# Minibinder variants against an HTH merR-type domain-containing protein

The target is an HTH merR-type domain-containing protein from Actinomycetes.

Target sequence: MGELLRIGEVAARAGVSTRTVDFYTSLGLLTPSGRTSGNFRLYEPDVVQRIHAIRRLEADGVALDDIARALRTPDADHLAQLLDQLSQDLHALRAALPSADPEVHGLLTAIATRIRSLVLTALQIATDLSPPV

Starting binder: NEEEEEEEEIEEELYEAEVELVDLFERAYNVAKLLYRALVYGIPIDGEAIAKELKKLAKQIDEKLEEIEEIEKQ

Co-folded model of the target and the binder:
Amino acid sequence: MGELLRIGEVAARAGVSTRTVDFYTSLGLLTPSGRTSGNFRLYEPDVVQRIHAIRRLEADGVALDDIARALRTPDADHLAQLLDQLSQDLHALRAALPSADPEVHGLLTAIATRIRSLVLTALQIATDLSPPV
Amino acid sequence: NEEEEEEEEIEEELYEAEVELVDLFERAYNVAKLLYRALVYGIPIDGEAIAKELKKLAKQIDEKLEEIEEIEKQ
Repeated sequence: MGELLRIGEVAARAGVSTRTVDFYTSLGLLTPSGRTSGNFRLYEPDVVQRIHAIRRLEADGVALDDIARALRTPDADHLAQLLDQLSQDLHALRAALPSADPEVHGLLTAIATRIRSLVLTALQIATDLSPPV
Repeated sequence: NEEEEEEEEIEEELYEAEVELVDLFERAYNVAKLLYRALVYGIPIDGEAIAKELKKLAKQIDEKLEEIEEIEKQ
């Protein structure tokens, strides 16, 4: 049932070049779901929506390396880095909030973006921890 | 005067909503931290319960952000 897509089909559906898809894959932002016997990469169709999410985060000024940590199947080190960055951001936000600093809204938006990345990462991990019953 | 009092009430409402949003952020952070500890120390944890709680918190965060945007439009 899961129709797997080659890189050209992914690029066409996402409205990007195949070079962009390959570049995102090389950075770990996209993960192939399988390979043919000829070693051609195959992707799940939901990769198209993942590309849209990557481009939105990139347009918001998030570094591709940080996006990669948020979107791929994380290991413990990546989750620890996300938690550490969020702890620092939350501390800064609590310090800024009582003064009604005009930058507070920007901080809330940036932290919400990081929280969305954290939630996606944690959902993937939690799904992987749930053994089949 | 009445205009200053209304602006102060809006600013207070905004501040209270922002504090609640920060609390939601910290709760999401703490749930994710629990998951991290389970990975590192091999502690049994209910992954489905964790995912459900994170989805609930994400929804509450989105709703609070919408509330803050509505207050700011006033």

All structures and binding effects described here are computed, not measured.

## Ala28Asp/Tyr36Leu

In the binder's first helix, Ala28 rests against target Ile115, and Tyr36 covers target Ala76, Leu79, Ala80 and Leu83. The variant is predicted to impair binding, so the starting design remains the running best. Leu36 keeps the same neighbours with less bulk, while Asp28 only grazes Ile115 and Val119. A charge beside these nonpolar residues is a plausible cost.

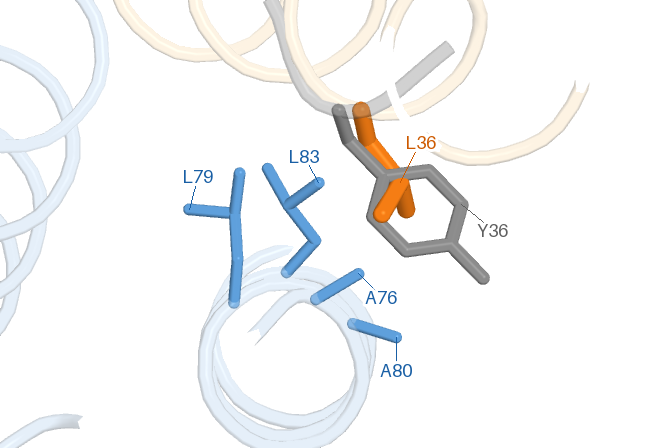
Tyr36Leu beside target Ala76, Leu79, Ala80 and Leu83, with the old side chain gray, the new one orange and target residues blue. Only one of the repeated predictions is pictured each time, with dashes for its possible hydrogen bonds; the text follows the consensus of the predictions, so the two can differ.

## Tyr15Glu/Glu18Asn

Binder Tyr15 and Glu18 both touch target Leu97, and Glu18 also reaches Leu108. Predicted binding is essentially unchanged, and neither change is kept. Glu15 has no lasting contact and Asn18 retains only Leu97, suggesting that this edge of the interface contributes little.

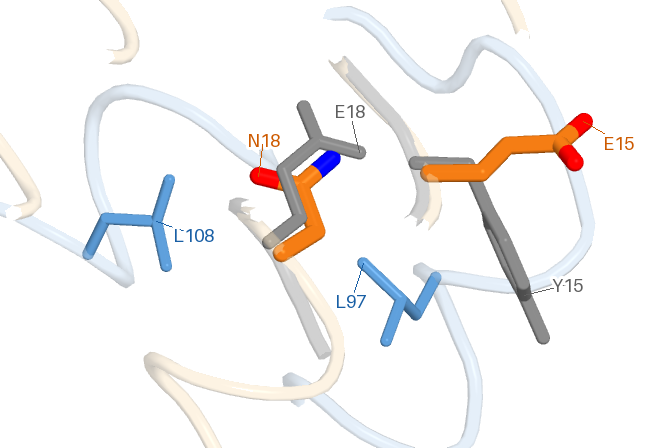
Tyr15Glu/Glu18Asn near target Leu97 and Leu108, with the old binder laid onto the new pose.

## Val22Ala/Ala58Leu

Binder Val22 contacts target Leu93 and Arg94, while Ala58, in the second helix, hardly reaches target Val119. The calculation favors this variant, which becomes the running best. Ala22 keeps Leu93, and Leu58 lies against Arg116 and Val119. Added nonpolar contact from the second helix may explain the gain, although neither change is tested alone.

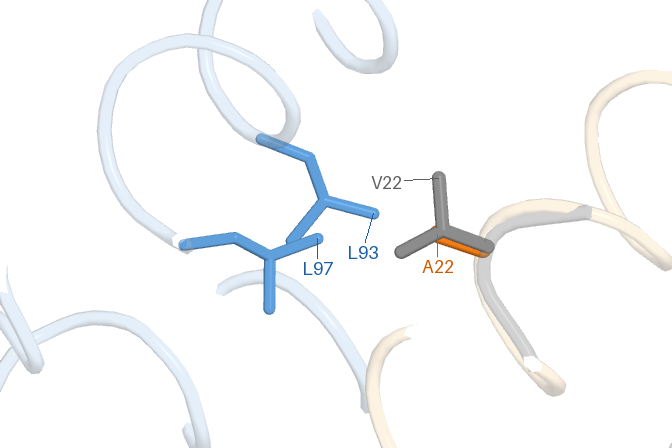
Val22Ala near target Leu93 and Leu97, with the old binder laid onto the new pose.

## Glu12Lys/Leu21Phe/Leu35Ile

Binder Glu12 makes no consistent contact, Leu21 touches target Leu108, and Leu35 meets target Leu79, Ala122 and Ile125. The variant is expected to be a much weaker binder and is dropped. Lys12 stays clear of the target, and Ile35 loses Leu79. Phe21 adds Leu93 and Ile111, but binder Phe25 loses Leu93 and Ala112. The two rings, one helical turn apart, may be competing for space.

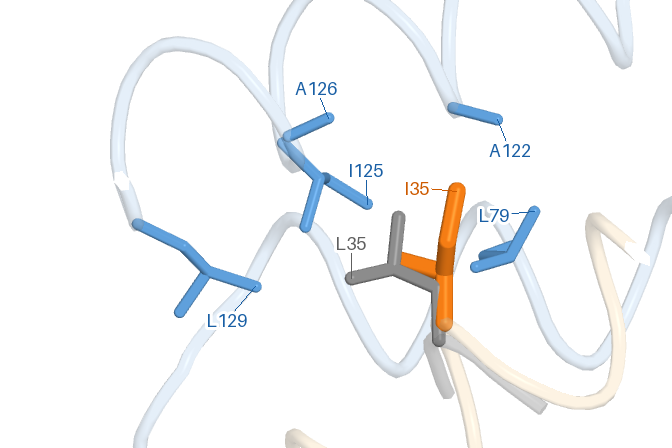
Leu35Ile among target Leu79, Ala122, Ile125, Ala126 and Leu129.

## Glu18Val/Leu21Phe

In the running best, binder Glu18 and Leu21 both lie against target Leu108. Predicted binding is sharply reduced, and the pair is discarded. Val18 touches Leu97 and Leu108, and Phe21 again spans Leu93, Leu108 and Ile111. Binder Phe25 leaves Ala112 and picks up Leu86 and Asp89, consistent with one ring displacing the other.

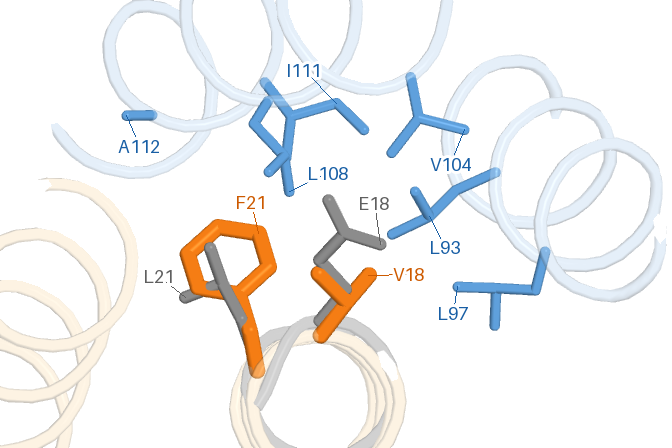
Glu18Val/Leu21Phe near target Leu93, Leu97, Val104, Leu108, Ile111 and Ala112, with the old binder laid onto the new pose.

## Phe25Leu/Leu54Lys/Leu65Val

Binder Phe25 sits among target Leu90, Leu93, Leu108, Ile111, Ala112 and Ile115. On the second helix, Leu54 meets target Val119, Ala122 and Leu123, and Leu65 meets Ala112. By the model, this variant is far less likely to bind, and it is not kept.

The pose shifts, with Leu25 retaining only Ala112 and Ile115, and Val65 losing contact. Lys54 touches Val119 and hydrogen-bonds to its backbone, but brings a charge to a greasy surface. Any of these changes could contribute.

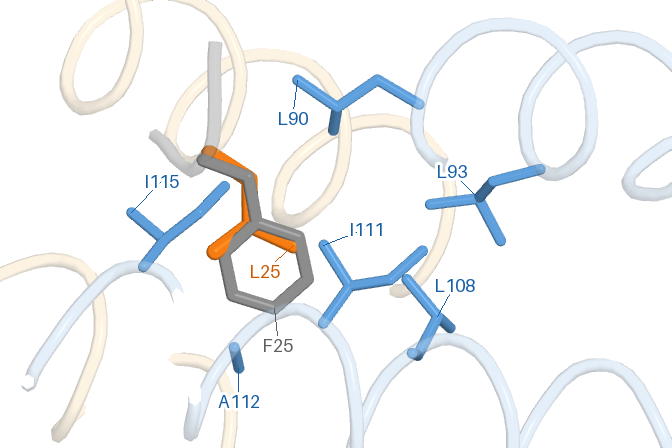
Phe25Leu among target Leu90, Leu93, Leu108, Ile111, Ala112 and Ile115.

## Arg37Ala/Glu72Met

Binder Arg37 brushes target Asp60 and Gly61, and Glu72 hydrogen-bonds to target His105. The calculation shows no clear preference, so the running best stands. Ala37 makes no stable contact, while Met72 leans against His105. Packing apparently substitutes for the hydrogen bond at this peripheral site.

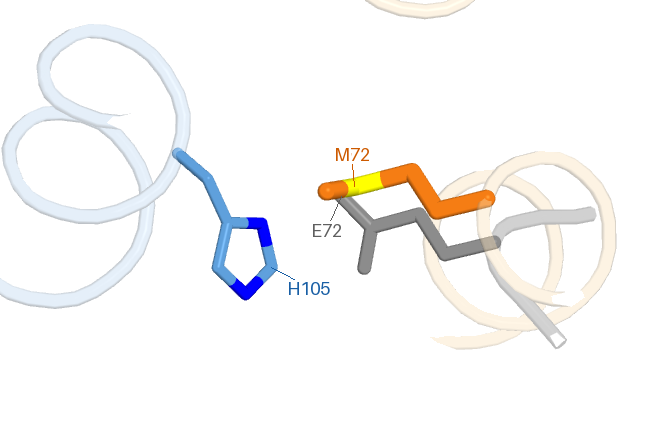
Glu72Met beside target His105.

## Leu39Thr/Glu48Asn

Binder Leu39 contacts target Ala76, Ile125 and Leu129, and Glu48 makes a backbone hydrogen bond with target Ser130. Predicted binding stays about level, and the changes are left behind. Asn48 preserves the bond, as expected for a backbone interaction. Thr39 only skims Ile125, so a large side chain seems dispensable there.

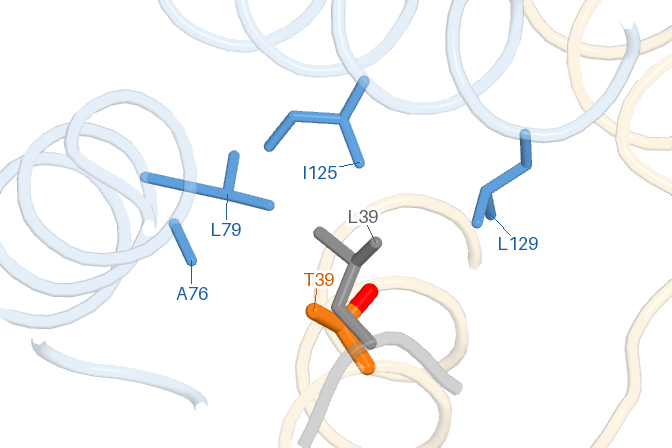
Leu39Thr near target Ala76, Leu79, Ile125 and Leu129.

## Leu21Phe/Leu35Ile/Tyr36Trp

Binder Leu21 touches target Leu108, and Leu35 touches Leu79, Ala122 and Ile125. Tyr36 now contacts target Leu57 and Ala70 as well as Ala76, Leu79, Ala80 and Leu83. The combination is disfavored by the calculation and set aside.

Ile35 keeps its neighbours, but Trp36 loses Leu57 and Ala70. Phe21 again reaches Leu93 and Ile111 while binder Phe25 gives up Leu93 and Ala112, so crowding remains a likely factor.

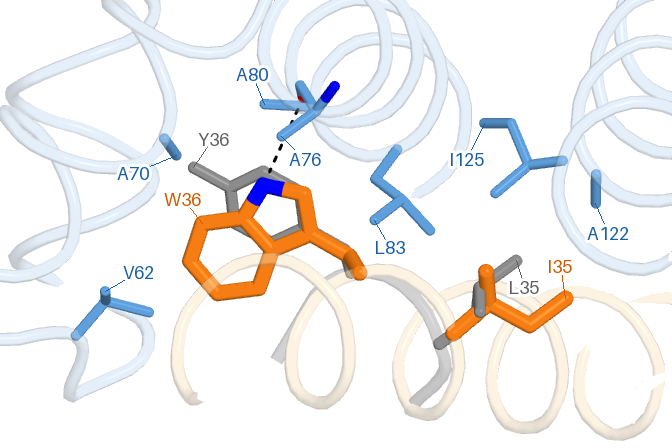
Tyr36Trp and Leu35Ile with target Val62, Ala70, Ala76, Ala80, Leu83, Ala122 and Ile125.

## Glu18Gln/Phe25Ala/Leu35Tyr

Binder Glu18 touches target Leu108, Phe25 occupies the nonpolar patch around Leu90, Ile111 and Ile115, and Leu35 meets Leu79, Ala122 and Ile125. These changes are predicted to improve binding, and all are carried forward in the new running best.

Gln18 contacts Leu97, Tyr35 lies on Ala122 and Ile125, and Ala25 makes only glancing contacts. Elsewhere, binder Asp23 gains a salt bridge to target Arg94, while binder Ala51 and Leu58 reach target Leu123 and Ile115, respectively. Removing the bulky ring may let the helices settle better, though its effect cannot be separated from the other changes.

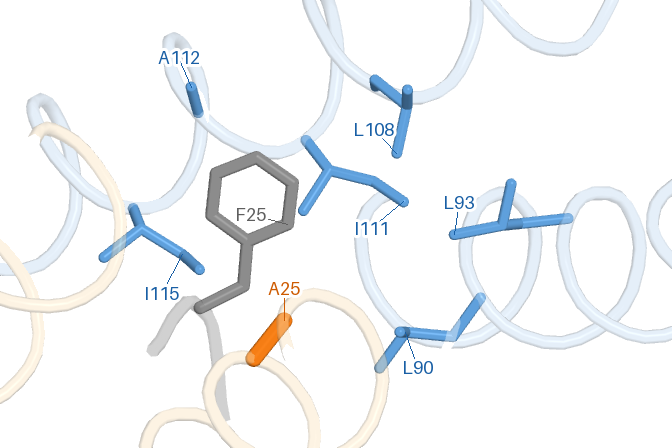
Phe25Ala among target Leu90, Leu93, Leu108, Ile111, Ala112 and Ile115.

## Ala22His/Ala28Gly

Binder Ala22 has a backbone hydrogen bond with target Arg94, and Ala28 rests on target Ile115. The model makes this variant less likely to bind, and it is dropped. His22 contacts Leu90, Leu93 and Arg94, but the salt bridge from binder Asp23 disappears. Gly28 scarcely reaches Ile115, and glycine may also loosen the helix.

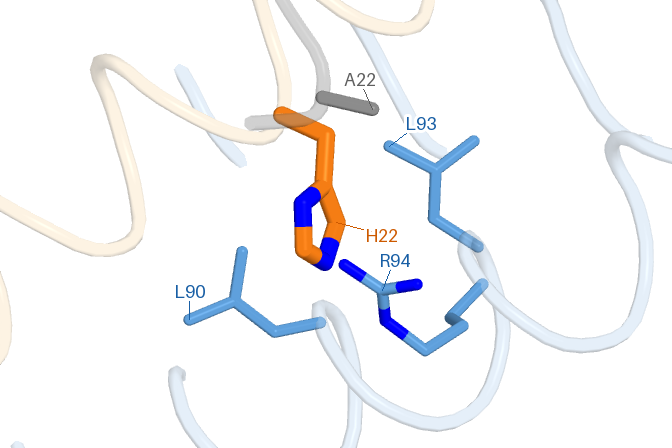
Ala22His beside target Leu90, Leu93 and Arg94.

## Tyr15Gln/Ala22Leu/Glu48Asp

Binder Tyr15 lies on target Leu97, Ala22 bonds to Arg94 through the backbone, and Glu48 grazes target Ala126. With predicted binding about the same, the running best is retained.

Gln15 hydrogen-bonds to the Leu97 backbone, Leu22 contacts Leu93, Arg94 and Leu97, and Asp48 remains marginal. The extra nonpolar contact may offset the loss of binder Asp23's salt bridge.

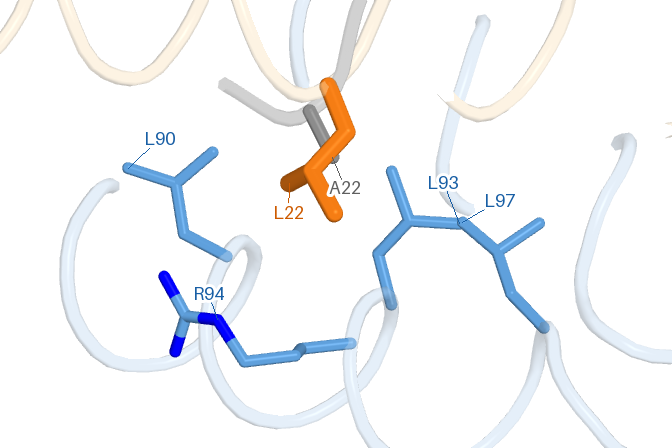
Ala22Leu beside target Leu90, Leu93, Arg94 and Leu97.

## Ala25Lys/Tyr35Phe

Binder Ala25 lightly touches target Leu86, Leu90, Ile111 and Ile115, while Tyr35 contacts Ala122 and Ile125. The calculation strongly disfavors the pair, which is discarded. The binder cannot be placed reliably, so its contacts are unknown. A lysine charge facing that nonpolar patch seems a likelier problem than the missing hydroxyl at position 35.

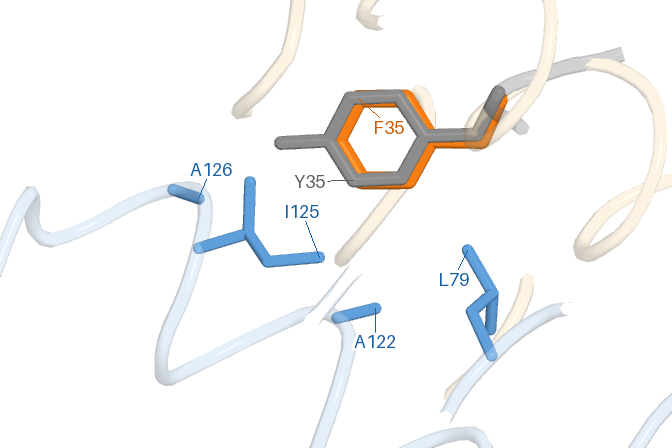
Tyr35Phe near target Leu79, Ala122, Ile125 and Ala126, with the variant laid onto the earlier design's pose.

## Tyr15Val/Ala25Phe

Binder Tyr15 contacts target Leu97, and Ala25 sits just short of the patch around Ile111 and Ile115. A weaker binder is expected, and the changes are not adopted.

Val15 touches target Pro98. Phe25 recovers its earlier contacts, but binder Leu58 loses Ile115. Since other replacements of Tyr15 were tolerated, suspicion falls on the restored ring, which may hold the second helix away.

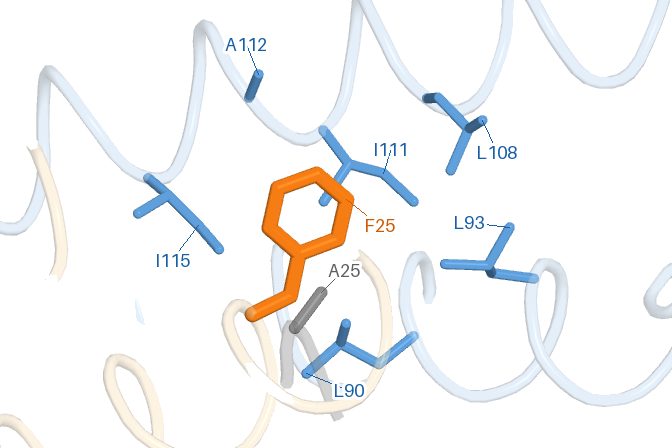
Ala25Phe among target Leu90, Leu93, Leu108, Ile111, Ala112 and Ile115.

## Leu21Asp/Tyr29Ser/Ala51Met

Binder Leu21 meets target Leu108, Tyr29 covers Leu83, Leu86 and Ser87, and Ala51 touches Leu123. Predicted binding falls steeply, and the variant is dropped. No trustworthy complex emerges. Asp21 would put a charge against leucine, Ser29 would remove a broad packing surface and Met51 might crowd its site, but their effects cannot be separated.

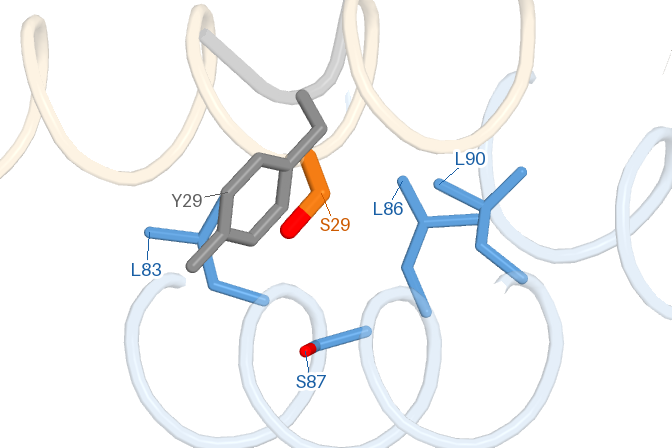
Tyr29Ser near target Leu83, Leu86, Ser87 and Leu90, with the variant laid onto the earlier design's pose.

## Asp23Lys/Ala25Leu

Binder Asp23 forms a salt bridge with target Arg94, and Ala25 skims the central nonpolar patch. The pair is predicted to impair binding severely and is not kept.

Lys23 loses target contact and may be repelled by Arg94. Leu25 reaches Ile111, Ala112 and Ile115, but the pose moves, and binder Gln18, Ala28 and Ala51 lose their packing. Both variants containing Leu25 shift, suggesting that it fits poorly.

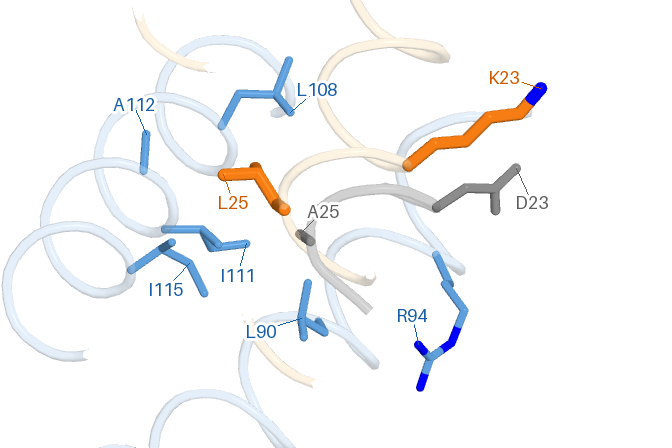
Ala25Leu and Asp23Lys with target Leu90, Arg94, Leu108, Ile111, Ala112 and Ile115.

## Glu26Asp/Tyr41Ile

Binder Glu26 forms a salt bridge with target Arg94, and Tyr41 brushes target Val62. Predicted binding hardly moves, leaving the running best in place. Asp26 keeps the bridge, so charge seems to matter more than length. Ile41 gives up a contact that was already faint.

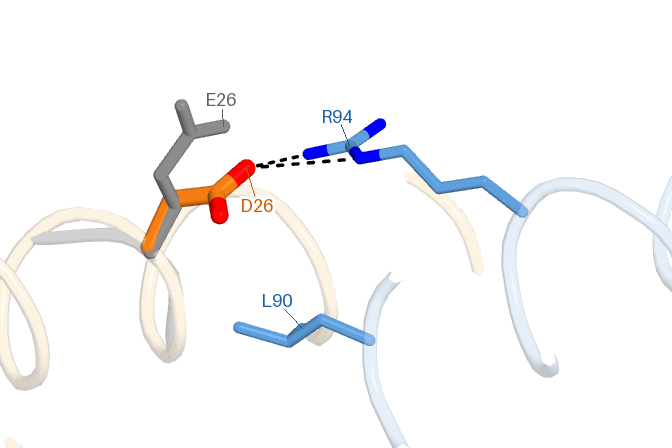
Glu26Asp near target Leu90 and Arg94, with the old binder laid onto the new pose.

## Ala28Met/Tyr36Val

Binder Ala28 contacts target Ile115, and Tyr36 covers Ala76, Leu79, Ala80 and Leu83. The variant is much less likely to bind, by the model, and is discarded. Its position on the target is uncertain. Methionine may be too large for the space at Ile115, and valine too short to cover the tyrosine's patch.

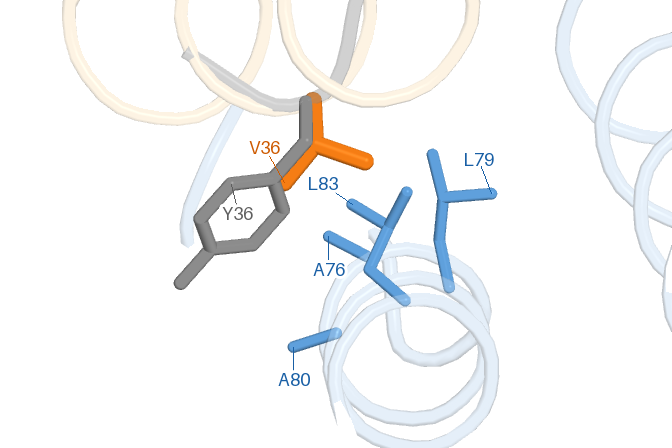
Tyr36Val near target Ala76, Leu79, Ala80 and Leu83, with the variant laid onto the earlier design's pose.

## Leu21Phe/Asp62Glu

Binder Leu21 touches target Leu108, and Asp62 forms a salt bridge with target Arg116. Predicted binding is improved, and both changes are kept.

Glu62 preserves the bridge, Phe21 spans Leu93, Leu108 and Ile111, and binder Tyr29 regains Leu90. The earlier, disfavored Phe21 variants all contained Phe25. With alanine there, the ring probably has room, although Glu62 may share the credit.

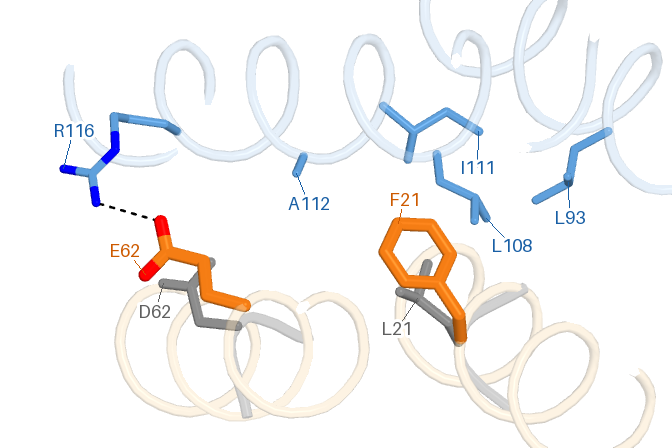
Leu21Phe/Asp62Glu with target Leu93, Leu108, Ile111, Ala112 and Arg116.

## Overall best design

The best design combines Glu18Gln, Leu21Phe, Val22Ala, Phe25Ala, Leu35Tyr, Ala58Leu and Asp62Glu. It has a confidently modelled interface and is predicted to bind far better than the start.

Final binder: NEEEEEEEEIEEELYEAQVEFADLAERAYNVAKLYYRALVYGIPIDGEAIAKELKKLLKQIEEKLEEIEEIEKQ

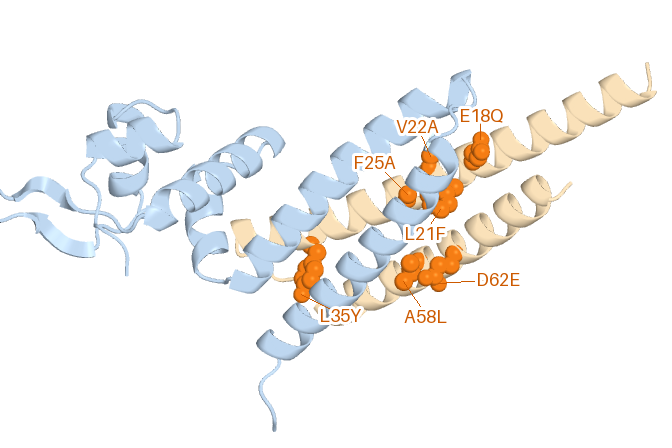
The final complex, with the target pale blue, the binder pale orange and side chains that differ from the start as orange spheres.

## What the target wants from a binder

The predictions favor nonpolar packing from both binder helices, with large and small side chains interleaved. On the first helix, Phe21 covers target Leu93, Leu108 and Ile111, accompanied by alanines at binder positions 25 and 28. Binder Tyr29 and Tyr36 cover the target helix running from Ala76 to Leu90, and Tyr35 meets target Ala122 and Ile125. On the second helix, Leu58, Ile61 and Leu65 line the target surface from Leu108 to Val119.

Acidic side chains suit the flanks, with binder positions 23 and 26 facing target Arg94 and position 62 facing Arg116. Binder positions 15, 37, 39, 41, 48 and 72 appear tolerant.

The calculations argue against phenylalanine at both 21 and 25, charges at 21, 25, 28 or 54, lysine at 23, and replacing Ala28, Tyr29 or Tyr36. Each of these inferences rests on variants with several changes.